Substitutions in a nanobody against a Nocardioides N-acetyltransferase

Target, an N-acetyltransferase from Nocardioides (possibly one domain of it): MDVTVQENAAAHRYEAVDETGAVAGFVEFVDHRGTRLLFHTEVDDAYEGQGVGGALARQVLDQALAAGLDVRVTCPFLTSWIGRHPEYADKVTLG

Starting nanobody, numbered sequentially along the chain: QVQLQESGGGLVQPGGSLRLSCAASGTDIEYEPLGWYRQAPGKERELVASIFEDDGTNYAESVEGRFTISRDNVKNTLYLQMNSLKPEDTAMYYCRDLDTLSWGQGTQVTVSS

The predicted pose of the binder on its target:
Amino acid sequence: MDVTVQENAAAHRYEAVDETGAVAGFVEFVDHRGTRLLFHTEVDDAYEGQGVGGALARQVLDQALAAGLDVRVTCPFLTSWIGRHPEYADKVTLG
Amino acid sequence: QVQLQESGGGLVQPGGSLRLSCAASGTDIEYEPLGWYRQAPGKERELVASIFEDDGTNYAESVEGRFTISRDNVKNTLYLQMNSLKPEDTAMYYCRDLDTLSWGQGTQVTVSS
């Protein structure tokens, strides 16, 4: 499944949006002084098993890092995903 | 288990003030990032204010300068001081622990002339 991650500033979350514009999943964040804490991830049950979680994780981390943010991760999904994708481990703070 | 209980909501005139409280049990909020959210009728729940464990704060643009988030680690209680209230601040207000993801049950704030 192809999703594009967009930042929803009003909702303070990144949203994985499918080809129809539906939100398939999201990562919630809060900010302080250039640090973005990624604390909660959900993937809609209707989209499970379609690669949405991995696409969400990669695009969120890429976008936050490209924006020059200090990325802090406490959500279990992203923590586990980063454990399987070590190219991100040196670029974020876990915990 | 973590429990959060909001209080302090009510009916207030435009320009008035309220202080919301969120009493926590089952965790020490001193070490937690925390937030206040609100949900107006027919709208999505939105983040209003957040506070990091180092007391760094952030506010939604619509409330900047009018609302103040704070906490009392001795009482294990999170606060939202709301000044210069407007009709558009009418909503159910919820506190949330951003580490445990626990929500409170909410307290209603109604701003009406």

All structures and changes in binding reported here are predicted, not measured.

1. With Glu53Ile and Gly56Val in CDR2, the complex is predicted to form less readily than with the starting design, which remains the reference. Val56 rests against target His32 and Arg33, where glycine only grazed His32. Ile53, however, gives up the salt bridge to target Arg72 and finds no steady partner. The lost charge pair plausibly outweighs the added packing.

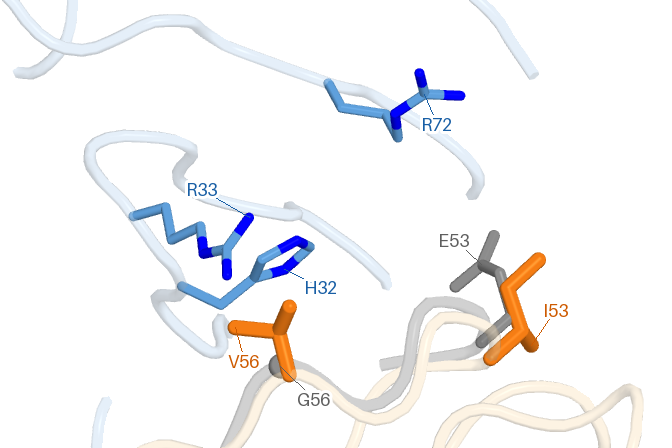
Gly56Val and Glu53Ile near target His32, Arg33 and Arg72, with old side chains gray, new ones orange and target residues blue. Dashes in these pictures mark polar contacts in a single prediction; the text follows the consensus of the predictions, so the two can differ.

2. Relative to the reference, the CDR1 variant Asp28Val with Pro33Val is predicted to bind far better, and it becomes the reference. Val33 keeps proline's contact with target Leu37, and binder Phe52 now reaches that leucine too. Binder position 28 has no steady contact before or after. Better nonpolar packing around Leu37 may contribute, though the contacts change little for so large a gain.

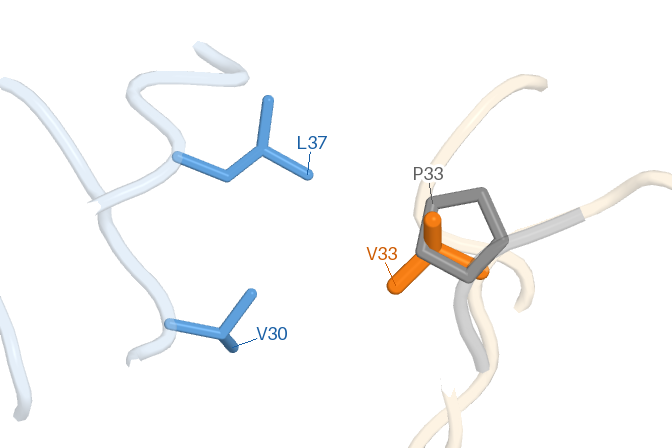
Pro33Val beside target Val30 and Leu37.

3. The model says Phe52Ile in CDR2 with Arg96Tyr in CDR3 greatly weakens the interface, and it finds no reliable pose. In the reference, Phe52 spreads over target Val30, Asp31, His32 and Leu37, while Arg96 pairs with target Glu28 and lies against Phe39. Isoleucine lacks the broad ring and tyrosine the positive charge, so either loss could be responsible.

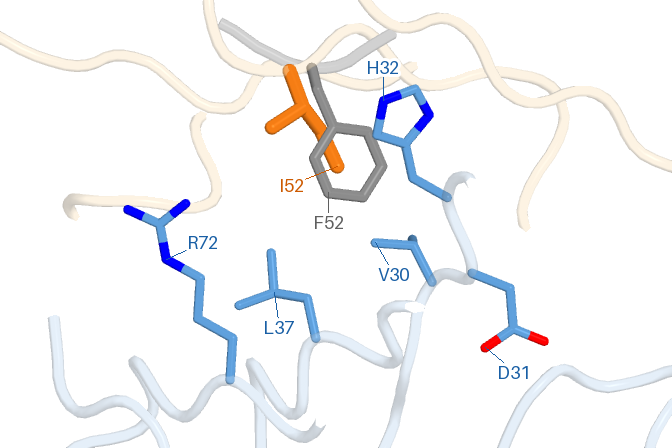
Phe52Ile with target Val30, Asp31, His32, Leu37 and Arg72.

4. For the binder carrying Ser50Arg and Asp54Glu in CDR2, predicted association is strongly disfavored relative to the reference. Ser50 sits against target Val30 and Asp54 brushes target His32, but their replacements cannot be placed with confidence. A long, charged arginine may fit poorly beside the nonpolar valine, although its effect is not isolated.

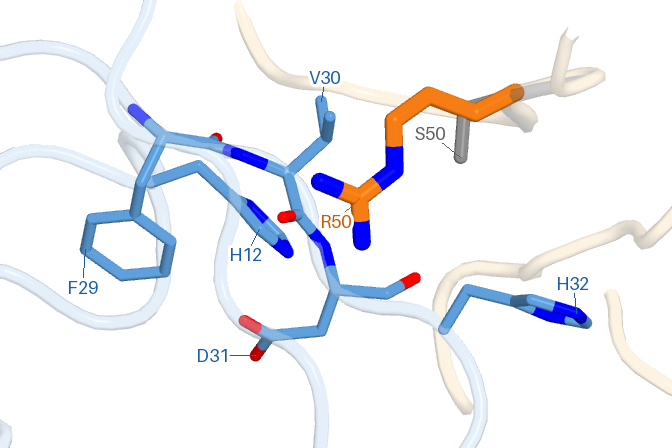
Ser50Arg, overlaid on the reference pose, with target His12 and Phe29 through His32.

5. Upon Val33Ile in CDR1 and Arg96His in CDR3, the modelled complex forms far less readily. No dependable pose emerges. Isoleucine adds bulk where Val33 meets target Leu37, and histidine, shorter than arginine and mostly neutral, is unlikely to keep the salt bridge to target Glu28. As in variant 3, Arg96 appears important, though again it changes alongside another residue.

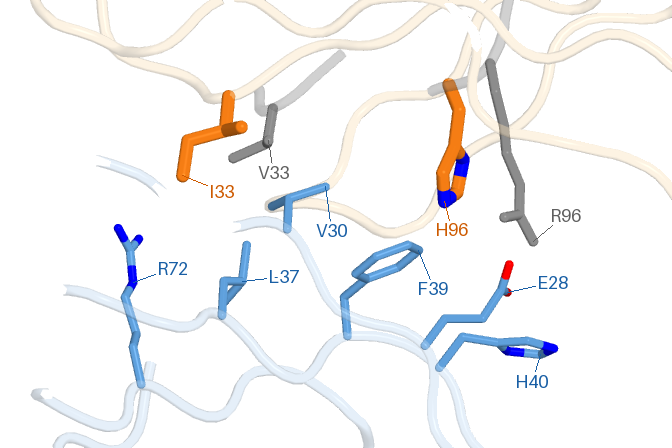
Arg96His and Val33Ile among target residues including Glu28, Leu37 and Phe39.

6. Compared with the reference, Ser50Phe in CDR2 with Leu98Ile in CDR3 is expected to bind worse. Phe50 still contacts target Val30, whereas Ile98 loses Val30 and keeps target Phe39. Hydrogen bonds appear to target Asn8, Ala10 and His32, but binder Val33 and Phe52 both leave target Leu37. The polar gains apparently do not repay the lost hydrophobic packing.

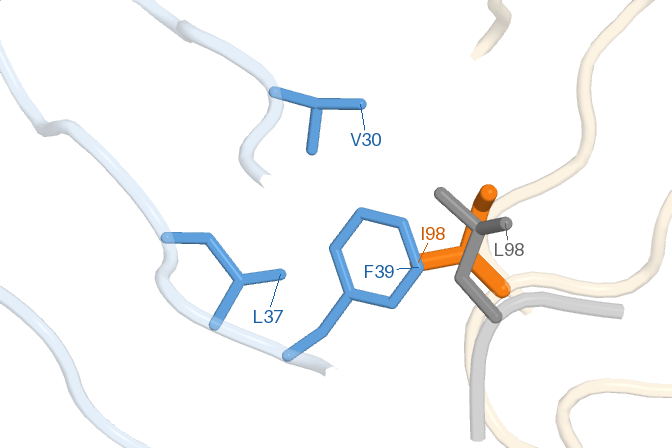
Leu98Ile with target Val30, Leu37 and Phe39.

7. According to the model, Tyr31Pro in CDR1 with Gly56Val in CDR2 strengthens the interface, and both are carried forward. Val56 settles against target His32, while Pro31, like the tyrosine, makes no steady contact. The pose shifts: binder Glu32 takes over the salt bridge to target Arg72 from Glu53, and framework Tyr37 leans on and hydrogen-bonds to target Glu28. Binder Val33 leaves target Leu37, and binder Leu98 leaves target Val30. The gain may come from this rearrangement, which cannot be assigned to either substitution alone.

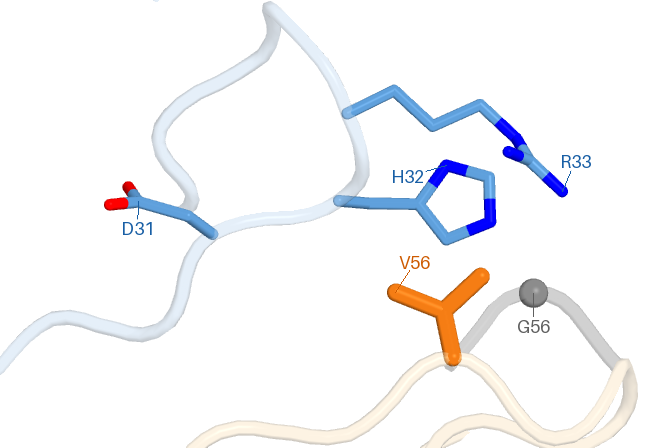
Gly56Val beside target Asp31, His32 and Arg33.

8. With Glu32Gln in CDR1 and Phe52Tyr in CDR2, computed association is strongly disfavored. The binder adopts a different pose. Neutral Gln32 loses the salt bridge to target Arg72, meeting target Val30 and the Asp31 backbone instead. Tyr52 abandons phenylalanine's patch for target His12 and Phe39 and hydrogen-bonds to Glu28. Removing a charge and adding a hydroxyl look conservative, yet together they seem to unseat the binder.

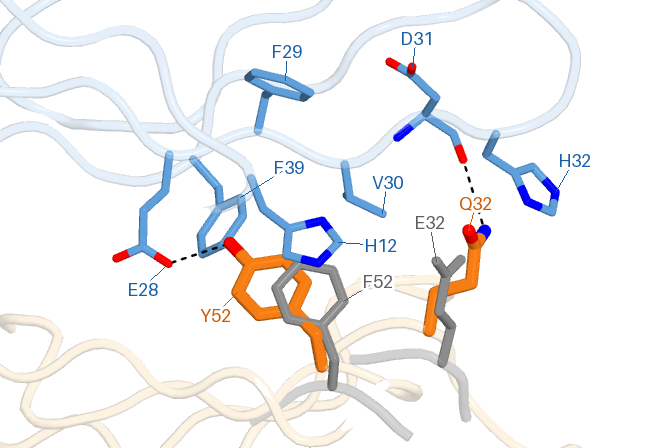
Phe52Tyr and Glu32Gln, with the old binder overlaid on the new pose, near target His12, Glu28, Val30, Asp31 and Phe39.

9. Upon Ser50Phe and Tyr59Leu in CDR2, the complex is predicted to form far less readily. Phe50 presses on target Val30, which serine only skims, and Leu59 loses tyrosine's faint contact with target His12. Binder Phe52 withdraws from target Asp31 and Leu37, and binder Tyr37 loses its packing against target Glu28. Together with variant 6, this suggests that a ring at position 50 disturbs Phe52.

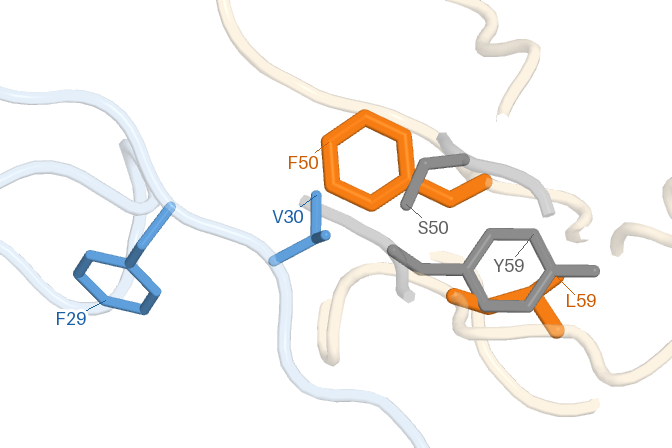
Ser50Phe and Tyr59Leu with target Phe29 and Val30.

10. Relative to the reference, Leu98Phe alone in CDR3 is predicted to bind far worse. The ring keeps target Phe39 and adds target Val30, so the contacts do not explain the drop. Leucine's size or shape may simply suit the site better.

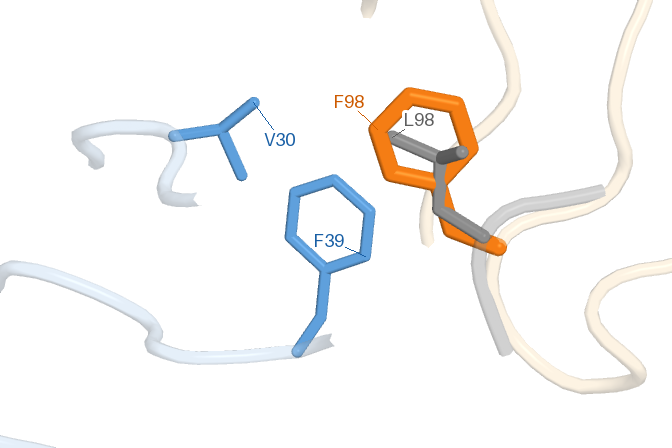
Leu98Phe beside target Val30 and Phe39.

11. The model says Tyr59Leu in CDR2 with Leu98Gly in CDR3 sharply weakens the interface. The variant has no trustworthy pose. Glycine removes the side chain that meets target Phe39 and may loosen the loop. Tyr59 only grazes target His12, but Tyr59Leu also appears in variant 9 and may share the blame.

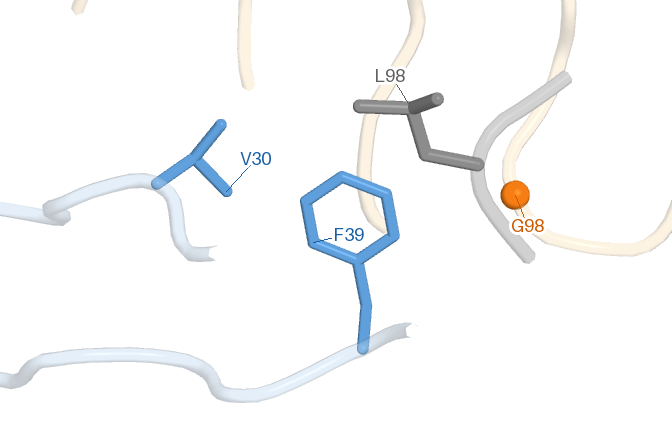
Leu98Gly, overlaid on the reference pose, with target Val30 and Phe39.

12. For the binder carrying Glu30Ala in CDR1 and Glu53Ile in CDR2, predicted association is favored, and this variant becomes the reference. Neither position touches the target steadily before or after, so contacts leave the gain unexplained. The contrast with variant 1 is useful: there Glu53Ile removed the salt bridge to target Arg72, whereas binder Glu32 now supplies it, presumably making Glu53 dispensable.

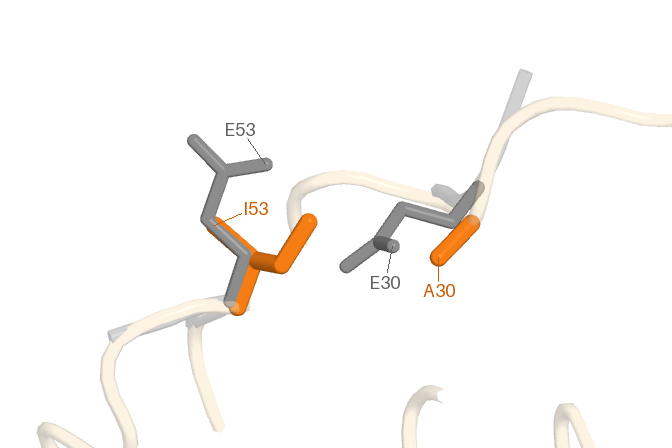
Glu30Ala and Glu53Ile, with no target residue near enough to draw.

13. Upon Val56Gln in CDR2 and Leu98Met in CDR3, the modelled complex forms less readily. Gln56 keeps target His32 and Arg33 and adds a hydrogen bond to the Arg33 backbone, while Met98 reaches target Val30 as well as Phe39. The cost may lie elsewhere. Binder Tyr37 loses its hydrogen bond to target Glu28, and binder Phe52 leaves target Leu37. Framework Glu44 gains a hydrogen bond to target Asn8 but approaches the like-charged target Glu15.

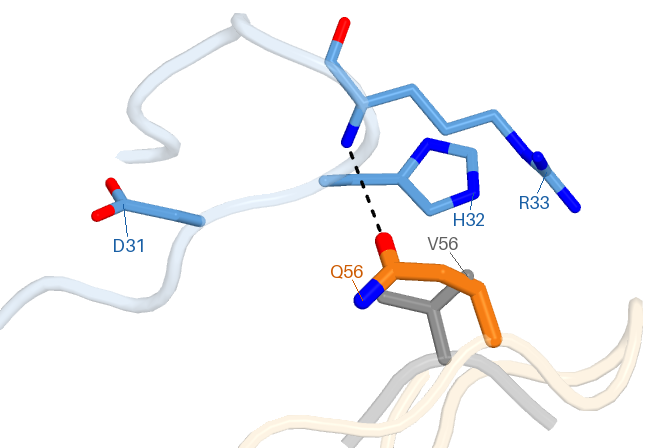
Val56Gln beside target Asp31, His32 and Arg33.

14. Against the reference, Leu98Pro with Leu101Ala in CDR3 is expected to bind far worse, and its placement is uncertain. Both leucines lie against target Phe39, and Leu101 also meets target His40. Proline constrains the backbone and alanine shortens the side chain, which probably strips this aromatic patch of its nonpolar cover.

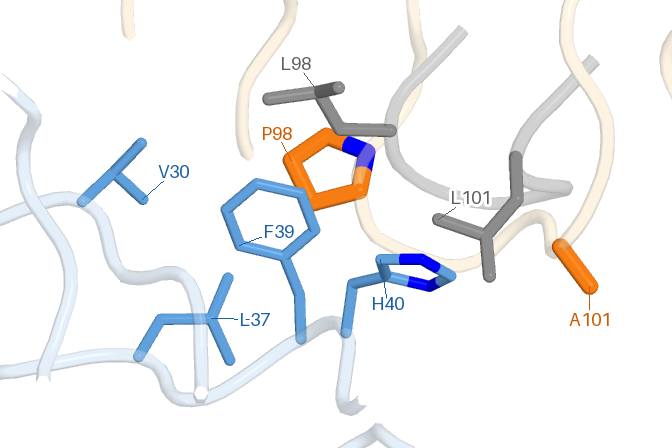
Leu98Pro and Leu101Ala with target Val30, Leu37, Phe39 and His40.

15. In the model, Phe52Val with Asn58Trp in CDR2 greatly weakens the interface, leaving no convincing pose. Valine is probably too small for the patch that Phe52 covers. Asn58 fits against target His12, Val30 and Asp31 and hydrogen-bonds to the Asp31 backbone, an arrangement that bulky tryptophan is unlikely to reproduce. Either change could account for the result.

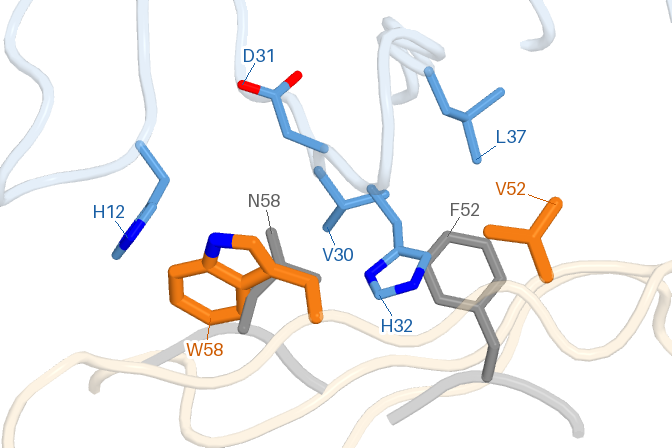
Asn58Trp and Phe52Val with target His12, Val30, Asp31, His32 and Leu37.

16. For the binder carrying Asp99Ile in CDR3, computed association is favored, and the substitution is kept. Aspartate has no steady contact, whereas isoleucine lightly touches target Leu37, Arg72 and Thr74. Binder Leu47 loses its packing against target His12, and binder Leu101 eases away from target Phe39 and His40. A nonpolar side chain near Leu37 may help, but such light contacts explain the gain only partly.

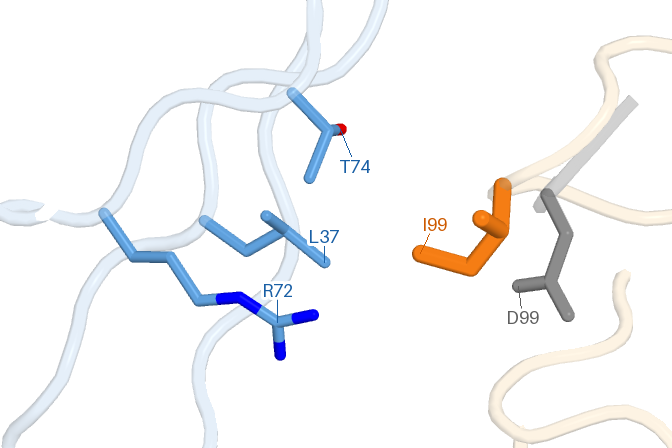
Asp99Ile near target Leu37, Arg72 and Thr74.

17. Upon Ile99His and Leu101Asn in CDR3, the complex is predicted to form far less readily. His99 lies against target Leu37 and Thr74 and hydrogen-bonds to the latter. Asn101 grazes only target His40, where leucine also brushed Phe39 and Pro76. Binder Leu47 and Leu98 gain packing, while Tyr37 and Asn58 lose some. A more polar loop may suit this surface poorly despite the new hydrogen bond.

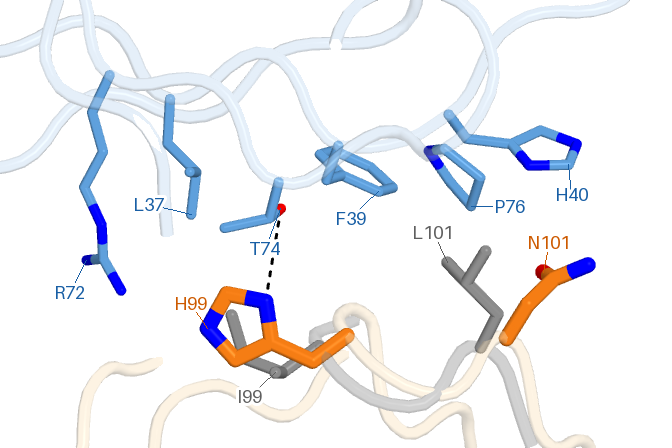
Ile99His and Leu101Asn among target residues including Leu37, Phe39, His40 and Thr74.

18. Relative to the reference, Ser50Gly with Tyr59Gly in CDR2 is predicted to bind worse. Gly50 still skims target Val30, and Gly59 loses the light touch on target His12. Framework Leu47 and Val48 gain contact with His12, but binder Phe52 slips off target Asp31, and binder Asp54 and Val56 lose their packing against target His32. The glycines may make CDR2 too flexible to hold its place.

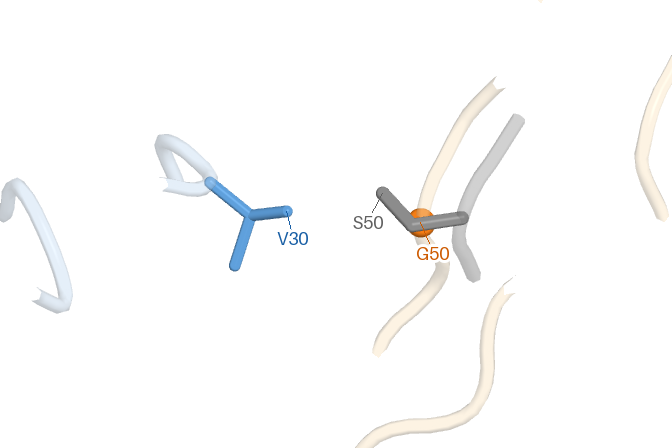
Ser50Gly beside target Val30.

The best design overall is variant 16, which carries Asp28Val, Glu30Ala, Tyr31Pro, Pro33Val, Glu53Ile, Gly56Val and Asp99Ile. It is predicted to bind far better than the starting nanobody, and its interface is modelled with confidence.

Final sequence: QVQLQESGGGLVQPGGSLRLSCAASGTVIAPEVLGWYRQAPGKERELVASIFIDDVTNYAESVEGRFTISRDNVKNTLYLQMNSLKPEDTAMYYCRDLITLSWGQGTQVTVSS

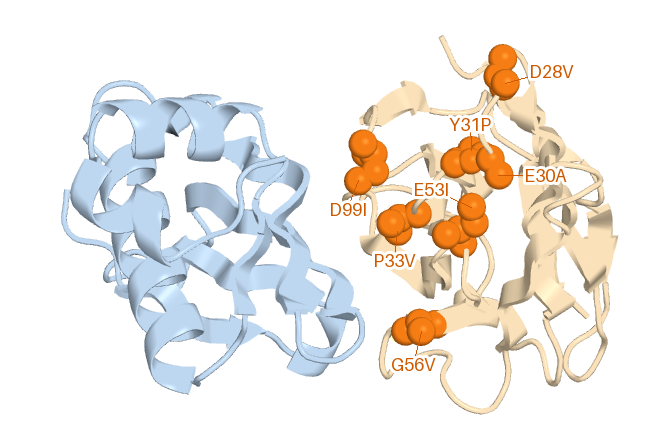
The whole final complex, with the target pale blue, the binder pale orange and side chains that differ from the start as orange spheres.

The predictions favor a binder that covers the target's nonpolar strand surface with well-fitted side chains: phenylalanine at 52 across target Val30 through His32 and Leu37, leucine at 98 against target Phe39, and isoleucine at 99 near target Leu37. Valine at 56 extends the packing to target His32 and Arg33. Around this center, the favored design pairs binder Arg96 and Tyr37 with target Glu28, binder Asn58 with target His12 and the Asp31 backbone, and binder Glu32, Glu44 and Asp54 with target Arg72, Arg13 and Arg33, respectively.

The predictions argue directly against phenylalanine at binder position 98. From paired substitutions, and so less certainly, they also discourage replacing Phe52, Asn58, Arg96 or Leu98, adding bulk at 50, placing glycines at 50 and 59, making 99 and 101 polar, or leaving target Arg72 without an acidic partner.